Scientist: The starting design is a 67-residue minibinder against an Ecp2 effector domain-containing protein from Penicillium.

The target sequence is MYFKQAFIASVAVLSPAVLGNITCETTDGSPEIADVTDVINYLNGHAGTFEPDIYASSKCRTVANVGSAAVAMCGDEGYSGTDLGKDALDIQNECLNDGRVGGTKHLDNGDRIEVIHS

The binder sequence is SREAALALYERFSAEDRALLKINYNFQVSAGFSEDEIAETFRTLAERRFPDVTLSLDDYRDLIRIVQ

In silico complex, binder last:
């Protein structure tokens, strides 16, 4: 379960491309904002918990995609759709550039959430 | 004040104004309070415009403009 108070408590040592716990990776190949918005809203409406793919070598699982946009969860823990949607929204808020969004949110437990091209 | 909120709103690009609306819609749907939404707007505004020093009440007024 993802607790709201956690999103204000994490401070990571940052490079210039990382602001707070988010690293922006937006390029011309990144997904379009309309598709990222659609996947965020899909995740927010999803009941239940997305479970990790702990046996994949990457430990990453694509949990949803719409058009050019995909959201992946990477690591050991499961997350609700609303929590994943909020994480993707945080990435969008930080990393939106010229109609495209790409980035990674690093969680306190070492897991990460990615907004990538589908 | 509403005047300050409107002035800030007009500083945002069209792309960022759409982003304010996306954030509002998501957070209402997810059950966030008005103050939580206002805090999100403050964070976004300060990221875009480091010189902005508006109050939380101004950001509550910004919600009224966005919604």
């Amino acid at each position: 379960m993802y607790f709201k108070q956690a999103f204000i408590a994490s401070v990571a040592v940052l490079s210039p491309a990382v602001l707070g716990n988010i690293t922006c990776e937006t390029t011309d190949g990144s997904p379009e904002i309309a598709d990222v918005t659609d996947v965020i809203n899909y995740l927010n409406g999803h009941a239940g918990t997305f479970e990790p793919d702990i046996y994949a070598s990457s430990k990453c699982r694509t949990v949803a995609n719409v058009g050019s946009a995909a959201v992946a969860m990477c690591g050991d823990e499961g997350y609700s759709g609303t929590d994943l949607g909020k994480d993707a929204l945080d990435i969008q808020n930080e990393c939106l550039n010229d109609g495209r969004v790409g980035g990674t949110k690093h969680l306190d437990n070492g897991d990460r959430i990615e907004v990538i091209h589908s | 004040s509403r005047e300050a909120a409107l002035a800030l709103y007009e500083r945002f690009s069209a792309e960022d104004r759409a982003l304010l609306k996306i954030n509002y819609n998501f957070q209402v749907s997810a059950g966030f309070s008005e103050d939580e939404i206002a805090e999100t707007f403050r964070t976004l505004a300060e990221r875009r415009f480091p010189d902005v020093t508006l109050s939380l009440d101004d950001y509550r007024d910004l919600i009224r403009i966005v919604q």

How does it sit?

Colleague: All the structures and binding effects here are computed, not measured. The binder's second helix lies along the target's helices and a neighbouring loop. Its E15 meets the target's L96 and G99, L19 rests on Q92 and L96, I22 touches T37, and N23 hydrogen-bonds to N93. Its F26 covers a patch including I40, N44 and L89. From the third helix, R47 forms a salt bridge with the target's E94, and R48 hydrogen-bonds to the backbone of N93.

Scientist: What happens with E to W at position 36 of the binder?

Colleague: That design is predicted to bind much more weakly. E36, in the third helix, has no lasting contact with the target, yet with tryptophan there the binder has no reliable placement. The contacts don't explain the loss.

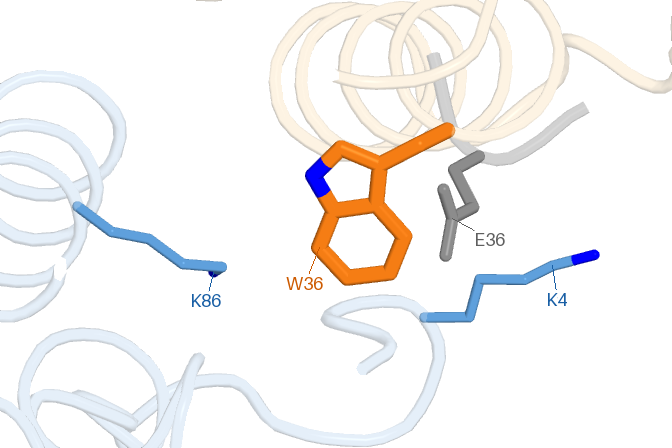
E to W at position 36 near the target's K4 and K86, with the old side chain gray, the new one orange and target residues blue. In every panel, a dashed line is a polar contact in that particular model; some don't hold up in repeat predictions, and the text doesn't count them.

Scientist: And R to K at position 47?

Colleague: It comes out ahead in the prediction and becomes the best design so far. Lysine keeps the salt bridge to the target's E94 and also packs against that residue. Its slimmer, unbranched tip may let the side chain settle closer while still supplying a positive charge.

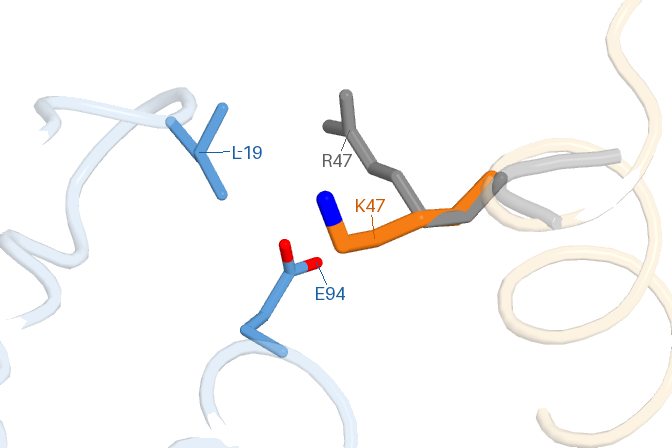
R to K at position 47, with the target's L19 and E94.

Scientist: With K47 kept, what does F to I at position 26 do?

Colleague: The design is predicted to bind more tightly, making it the best design so far. Isoleucine still touches the target's I40 and L89 and adds T37, while giving up the ring's contacts with N44, G85 and K86. Elsewhere, the binder's I22 gains the target's I33, and E15 gains a hydrogen bond to the backbone of D98, though close to its negative charge. The binder's N23, S29 and F32 lose contacts with L89, N44 and K86, respectively. The smaller side chain seems to let the helix sit differently, so the benefit may be spread along it.

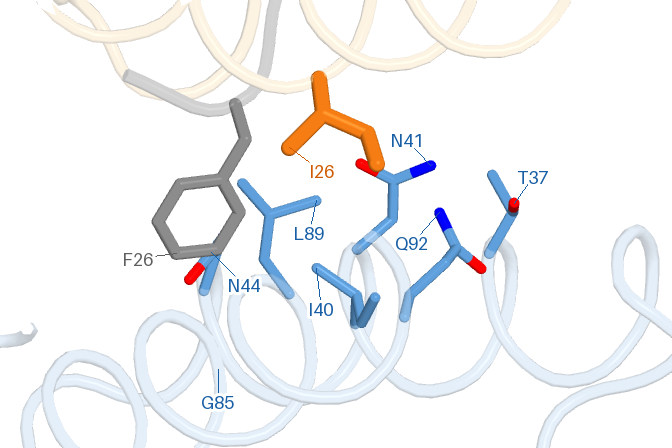
F to I at position 26, with target residues including T37, I40, N44 and L89.

Scientist: Building on K47 and I26, what about R to T at position 48?

Colleague: It falls far behind in the prediction, and the binder's position on the target becomes uncertain. Arginine reaches from the third helix to hydrogen-bond with the backbone of the target's N93. Threonine is probably too short to do that, and it is less favourable in a helix.

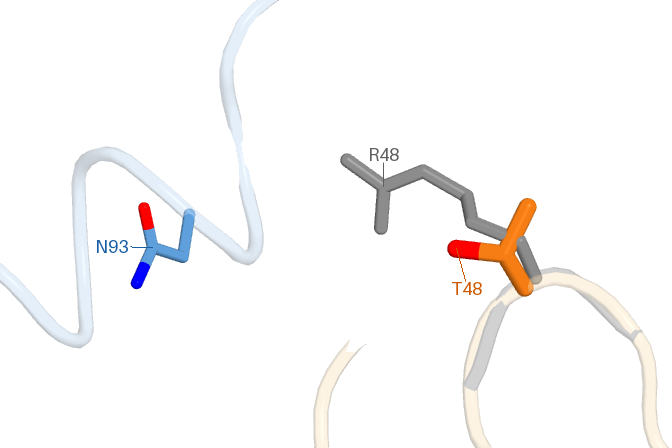
R to T at position 48, overlaid on the earlier pose, with the target's N93.

Scientist: How does I to D at position 22 fare?

Colleague: Much weaker binding is predicted. I22 lies against the target's I33 and T37, whereas the aspartate design finds no dependable pose. Putting a charge against that largely nonpolar surface would probably cost it its surrounding water with little in return.

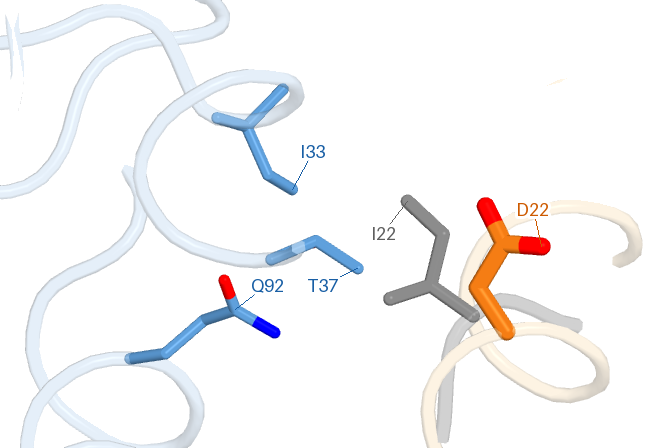
I to D at position 22, with the target's I33, T37 and Q92.

Scientist: Suppose we take I to L at position 26.

Colleague: That comes out far behind the best design so far in the prediction. Isoleucine fits against the target's T37, I40 and L89, but leucine yields no convincing arrangement of the two proteins. They are equal in size and both hydrophobic, so shape is the likely difference: isoleucine branches right beside the backbone, leucine one carbon farther out.

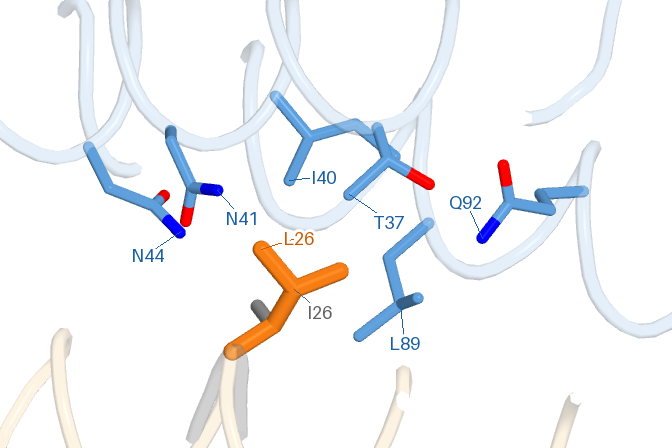
I to L at position 26, overlaid on the earlier pose, with target residues including T37, I40 and L89.

Scientist: What comes of L to V at position 44?

Colleague: This design is predicted to bind far more weakly. The binder's L44, in the third helix, leans on the target's N93, and with valine the docking is unresolved. The shorter side chain may fail to reach, or may support the helix less well.

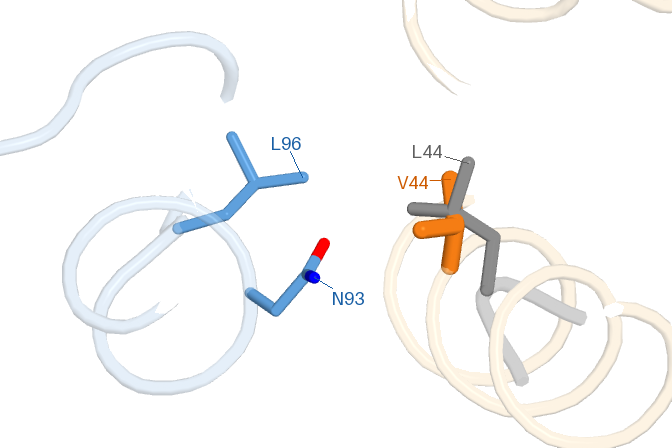
L to V at position 44, with the target's N93 and L96.

Scientist: And I to E at position 26?

Colleague: The prediction puts it far behind, without a trustworthy pose. Glutamate brings a negative charge where isoleucine meets the target's T37, I40 and L89, and that patch offers no positive partner. Charge is probably only one way to spoil the fit, since neutral leucine also fares badly.

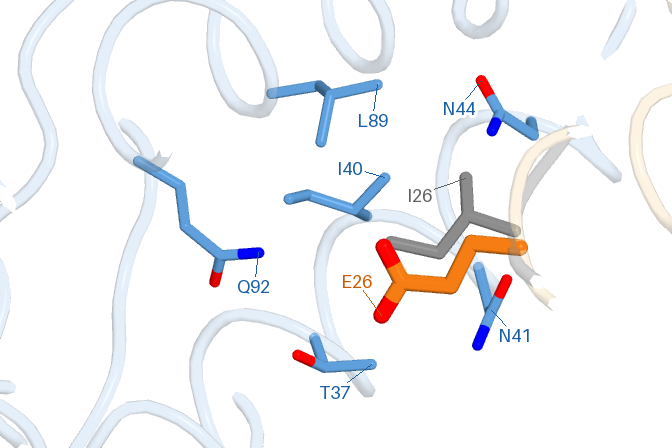
I to E at position 26, overlaid on the earlier pose, with target residues including T37, I40 and L89.

Scientist: What about L to Y at position 44?

Colleague: Binding is predicted to be much weaker. Leucine's contact with the target's N93 gives way to a complex with no settled geometry. The tyrosine ring may be too bulky, and taken with valine, this suggests a space suited to leucine's size and shape.

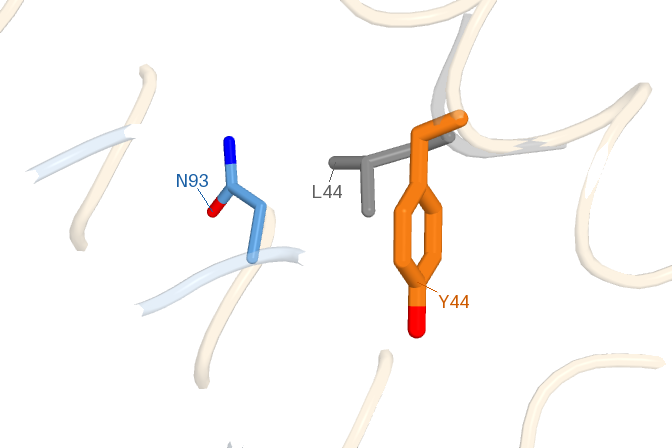
L to Y at position 44, overlaid on the earlier pose, with the target's N93.

Scientist: How about L to F at position 19 of the binder?

Colleague: It comes out far behind in the prediction. In the best design so far, this second-helix leucine nestles among the target's Q92, N93 and L96. Phenylalanine is hydrophobic too, but leaves the binder's placement in doubt. A broad, rigid ring may not fit where helix meets loop on the target.

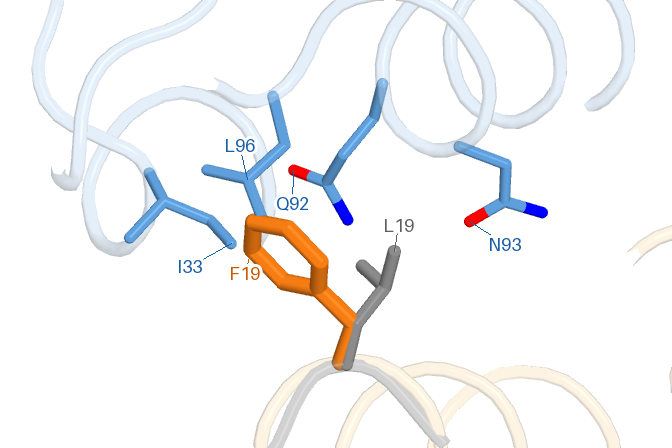
L to F at position 19, overlaid on the earlier pose, with the target's I33, Q92, N93 and L96.

Scientist: And L to Y at position 19?

Colleague: That is also predicted to bind much more weakly, with no credible pose. Tyrosine's hydroxyl could in principle hydrogen-bond to the target's Q92 or N93, but it comes on the same ring as phenylalanine, and presumably has the same trouble occupying leucine's space.

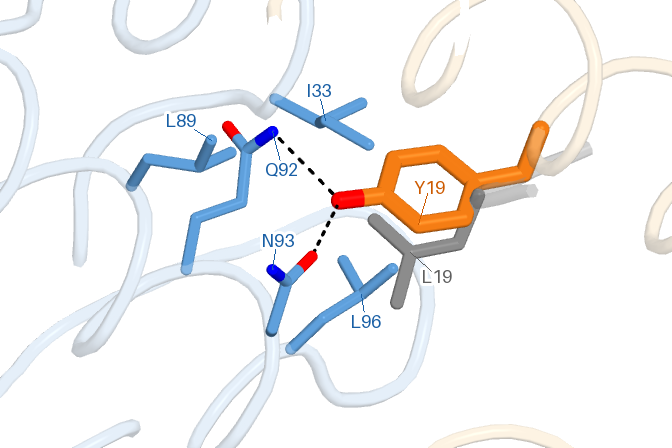
L to Y at position 19, with target residues including Q92, N93 and L96.

Scientist: What does L to I at position 19 give?

Colleague: A design that lands far behind in the prediction. Isoleucine matches leucine's volume, yet no firm pose replaces the fit against the target's Q92, N93 and L96. Excess bulk therefore can't account for every loss here, and branching probably matters. The preference is the reverse of that at position 26.

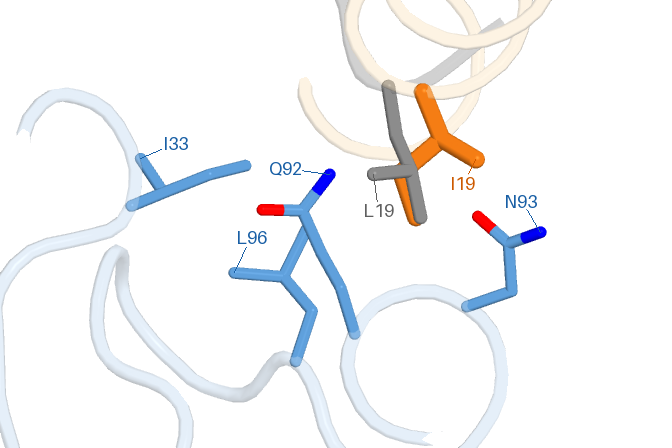
L to I at position 19, with the target's I33, Q92, N93 and L96.

Scientist: And L to N at position 19?

Colleague: It is predicted to bind far more weakly, again with uncertain placement. Asparagine branches at the same point as leucine, but its polar amide is a poor substitute against the target's L96. Together, these mutations suggest the site needs both leucine's shape and its nonpolar surface.

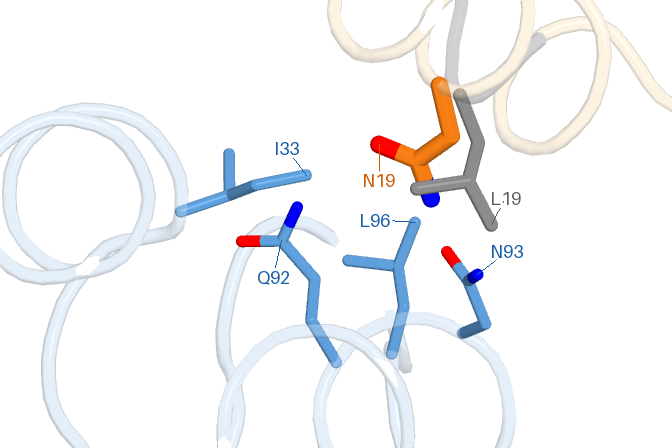
L to N at position 19, overlaid on the earlier pose, with the target's I33, Q92, N93 and L96.

Scientist: What happens with K to Y at position 47?

Colleague: The design comes out behind in the prediction. Tyrosine still lies against the target's E94 and also touches the target's own L19, but the salt bridge is gone. The extra packing apparently doesn't make up for the positive charge that both lysine and arginine provide.

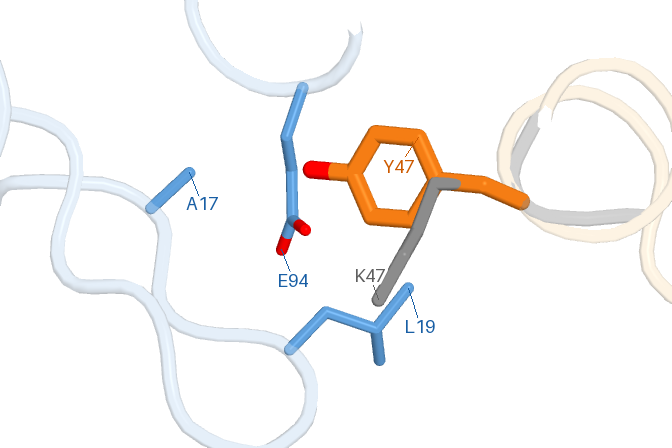
K to Y at position 47, with the old binder overlaid on the new pose and the target's A17, L19 and E94.

Scientist: How does E to Q at position 15 do?

Colleague: Much weaker binding is predicted. E15 touches the target's L96 and D98 and hydrogen-bonds to the backbone of D98 and G99. Glutamine removes the like-charge pairing with D98, stays against L96, and bonds to the backbone of L96 and D98. However, it loses the G99 bond and the packing on D98, while the binder's A30 gains a contact with the target's N44. Glutamate's grip on this loop may be worth more than the repulsion costs, since a carboxylate is a good partner for backbone NH groups.

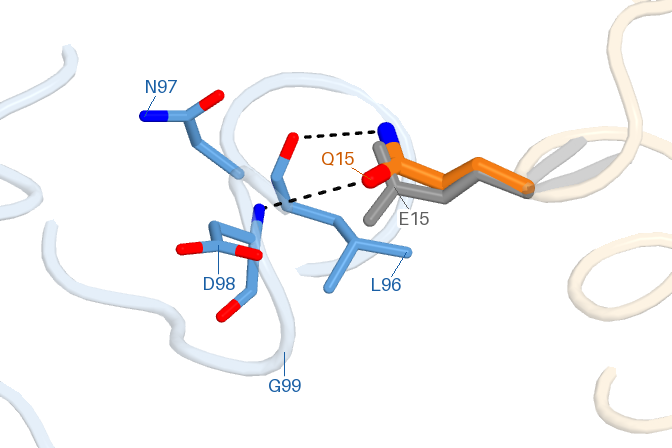
E to Q at position 15, with the old binder overlaid on the new pose and the target's L96, N97, D98 and G99.

Scientist: And L to M at position 20?

Colleague: The prediction places it behind the best design so far. Neither side chain at this second-helix position keeps contact with the target, and the only gain is the binder's A30 touching the target's N44. The contacts leave the drop unexplained.

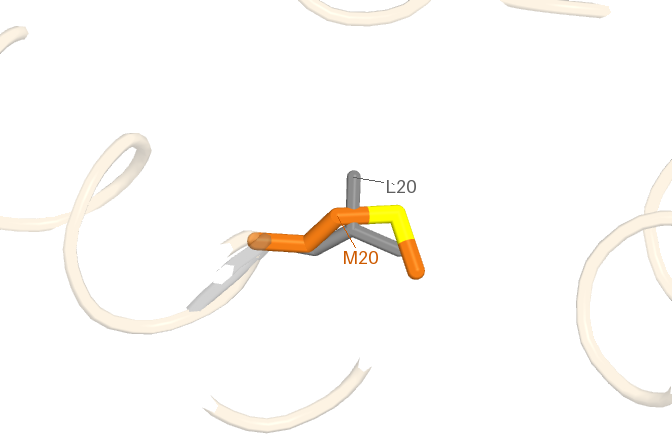
L to M at position 20, with no target residue near enough to draw.

Scientist: What about L to R at position 6?

Colleague: It comes out about level in the prediction, so the mutation isn't carried forward. Neither leucine nor arginine engages the target from this spot in the first helix, which may be why adding a charge makes little difference.

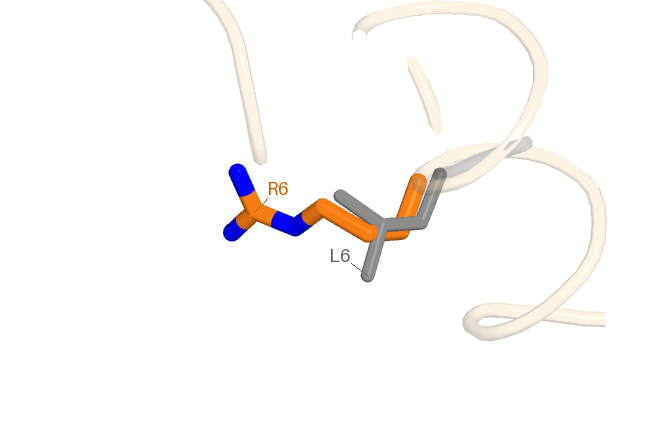
L to R at position 6, with no target residue near enough to draw.

Scientist: Which design is best overall?

Colleague: The one combining R to K at position 47 with F to I at position 26. It is predicted to bind much more tightly than the starting design, and its interface is modelled with confidence.

Its sequence is SREAALALYERFSAEDRALLKINYNIQVSAGFSEDEIAETFRTLAEKRFPDVTLSLDDYRDLIRIVQ

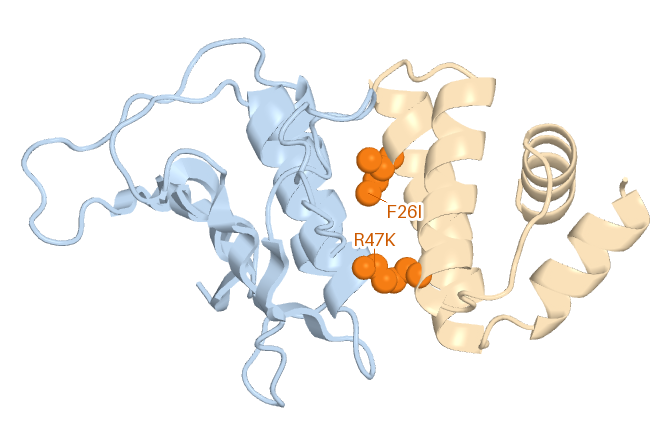
The whole final complex, with the target pale blue, the binder pale orange and the side chains that differ from the start as orange spheres.

Scientist: So what does this target want from a binder?

Colleague: Along the second helix, the predictions favor closely fitting aliphatic side chains: L19 against the target's Q92, N93 and L96, I22 against I33 and T37, and I26 against T37, I40 and L89. They also favor glutamate at position 15 for the backbone of the target's D98 and G99. The binder's N23 hydrogen-bonds to N93, though no mutation tests it. On the third helix, they favor L44 against the target's N93, R48 reaching its backbone, and a positive charge at position 47 for E94, with lysine ahead of arginine.

They argue against acids at binder positions 22 and 26, rings at 19, 26, 44 and 47, shorter side chains at 44 and 48, and an amide at 15 or 19. Even exchanging leucine and isoleucine at 19 or 26 is disfavored, and positions without target contacts, such as 20 and 36, are not necessarily free to change.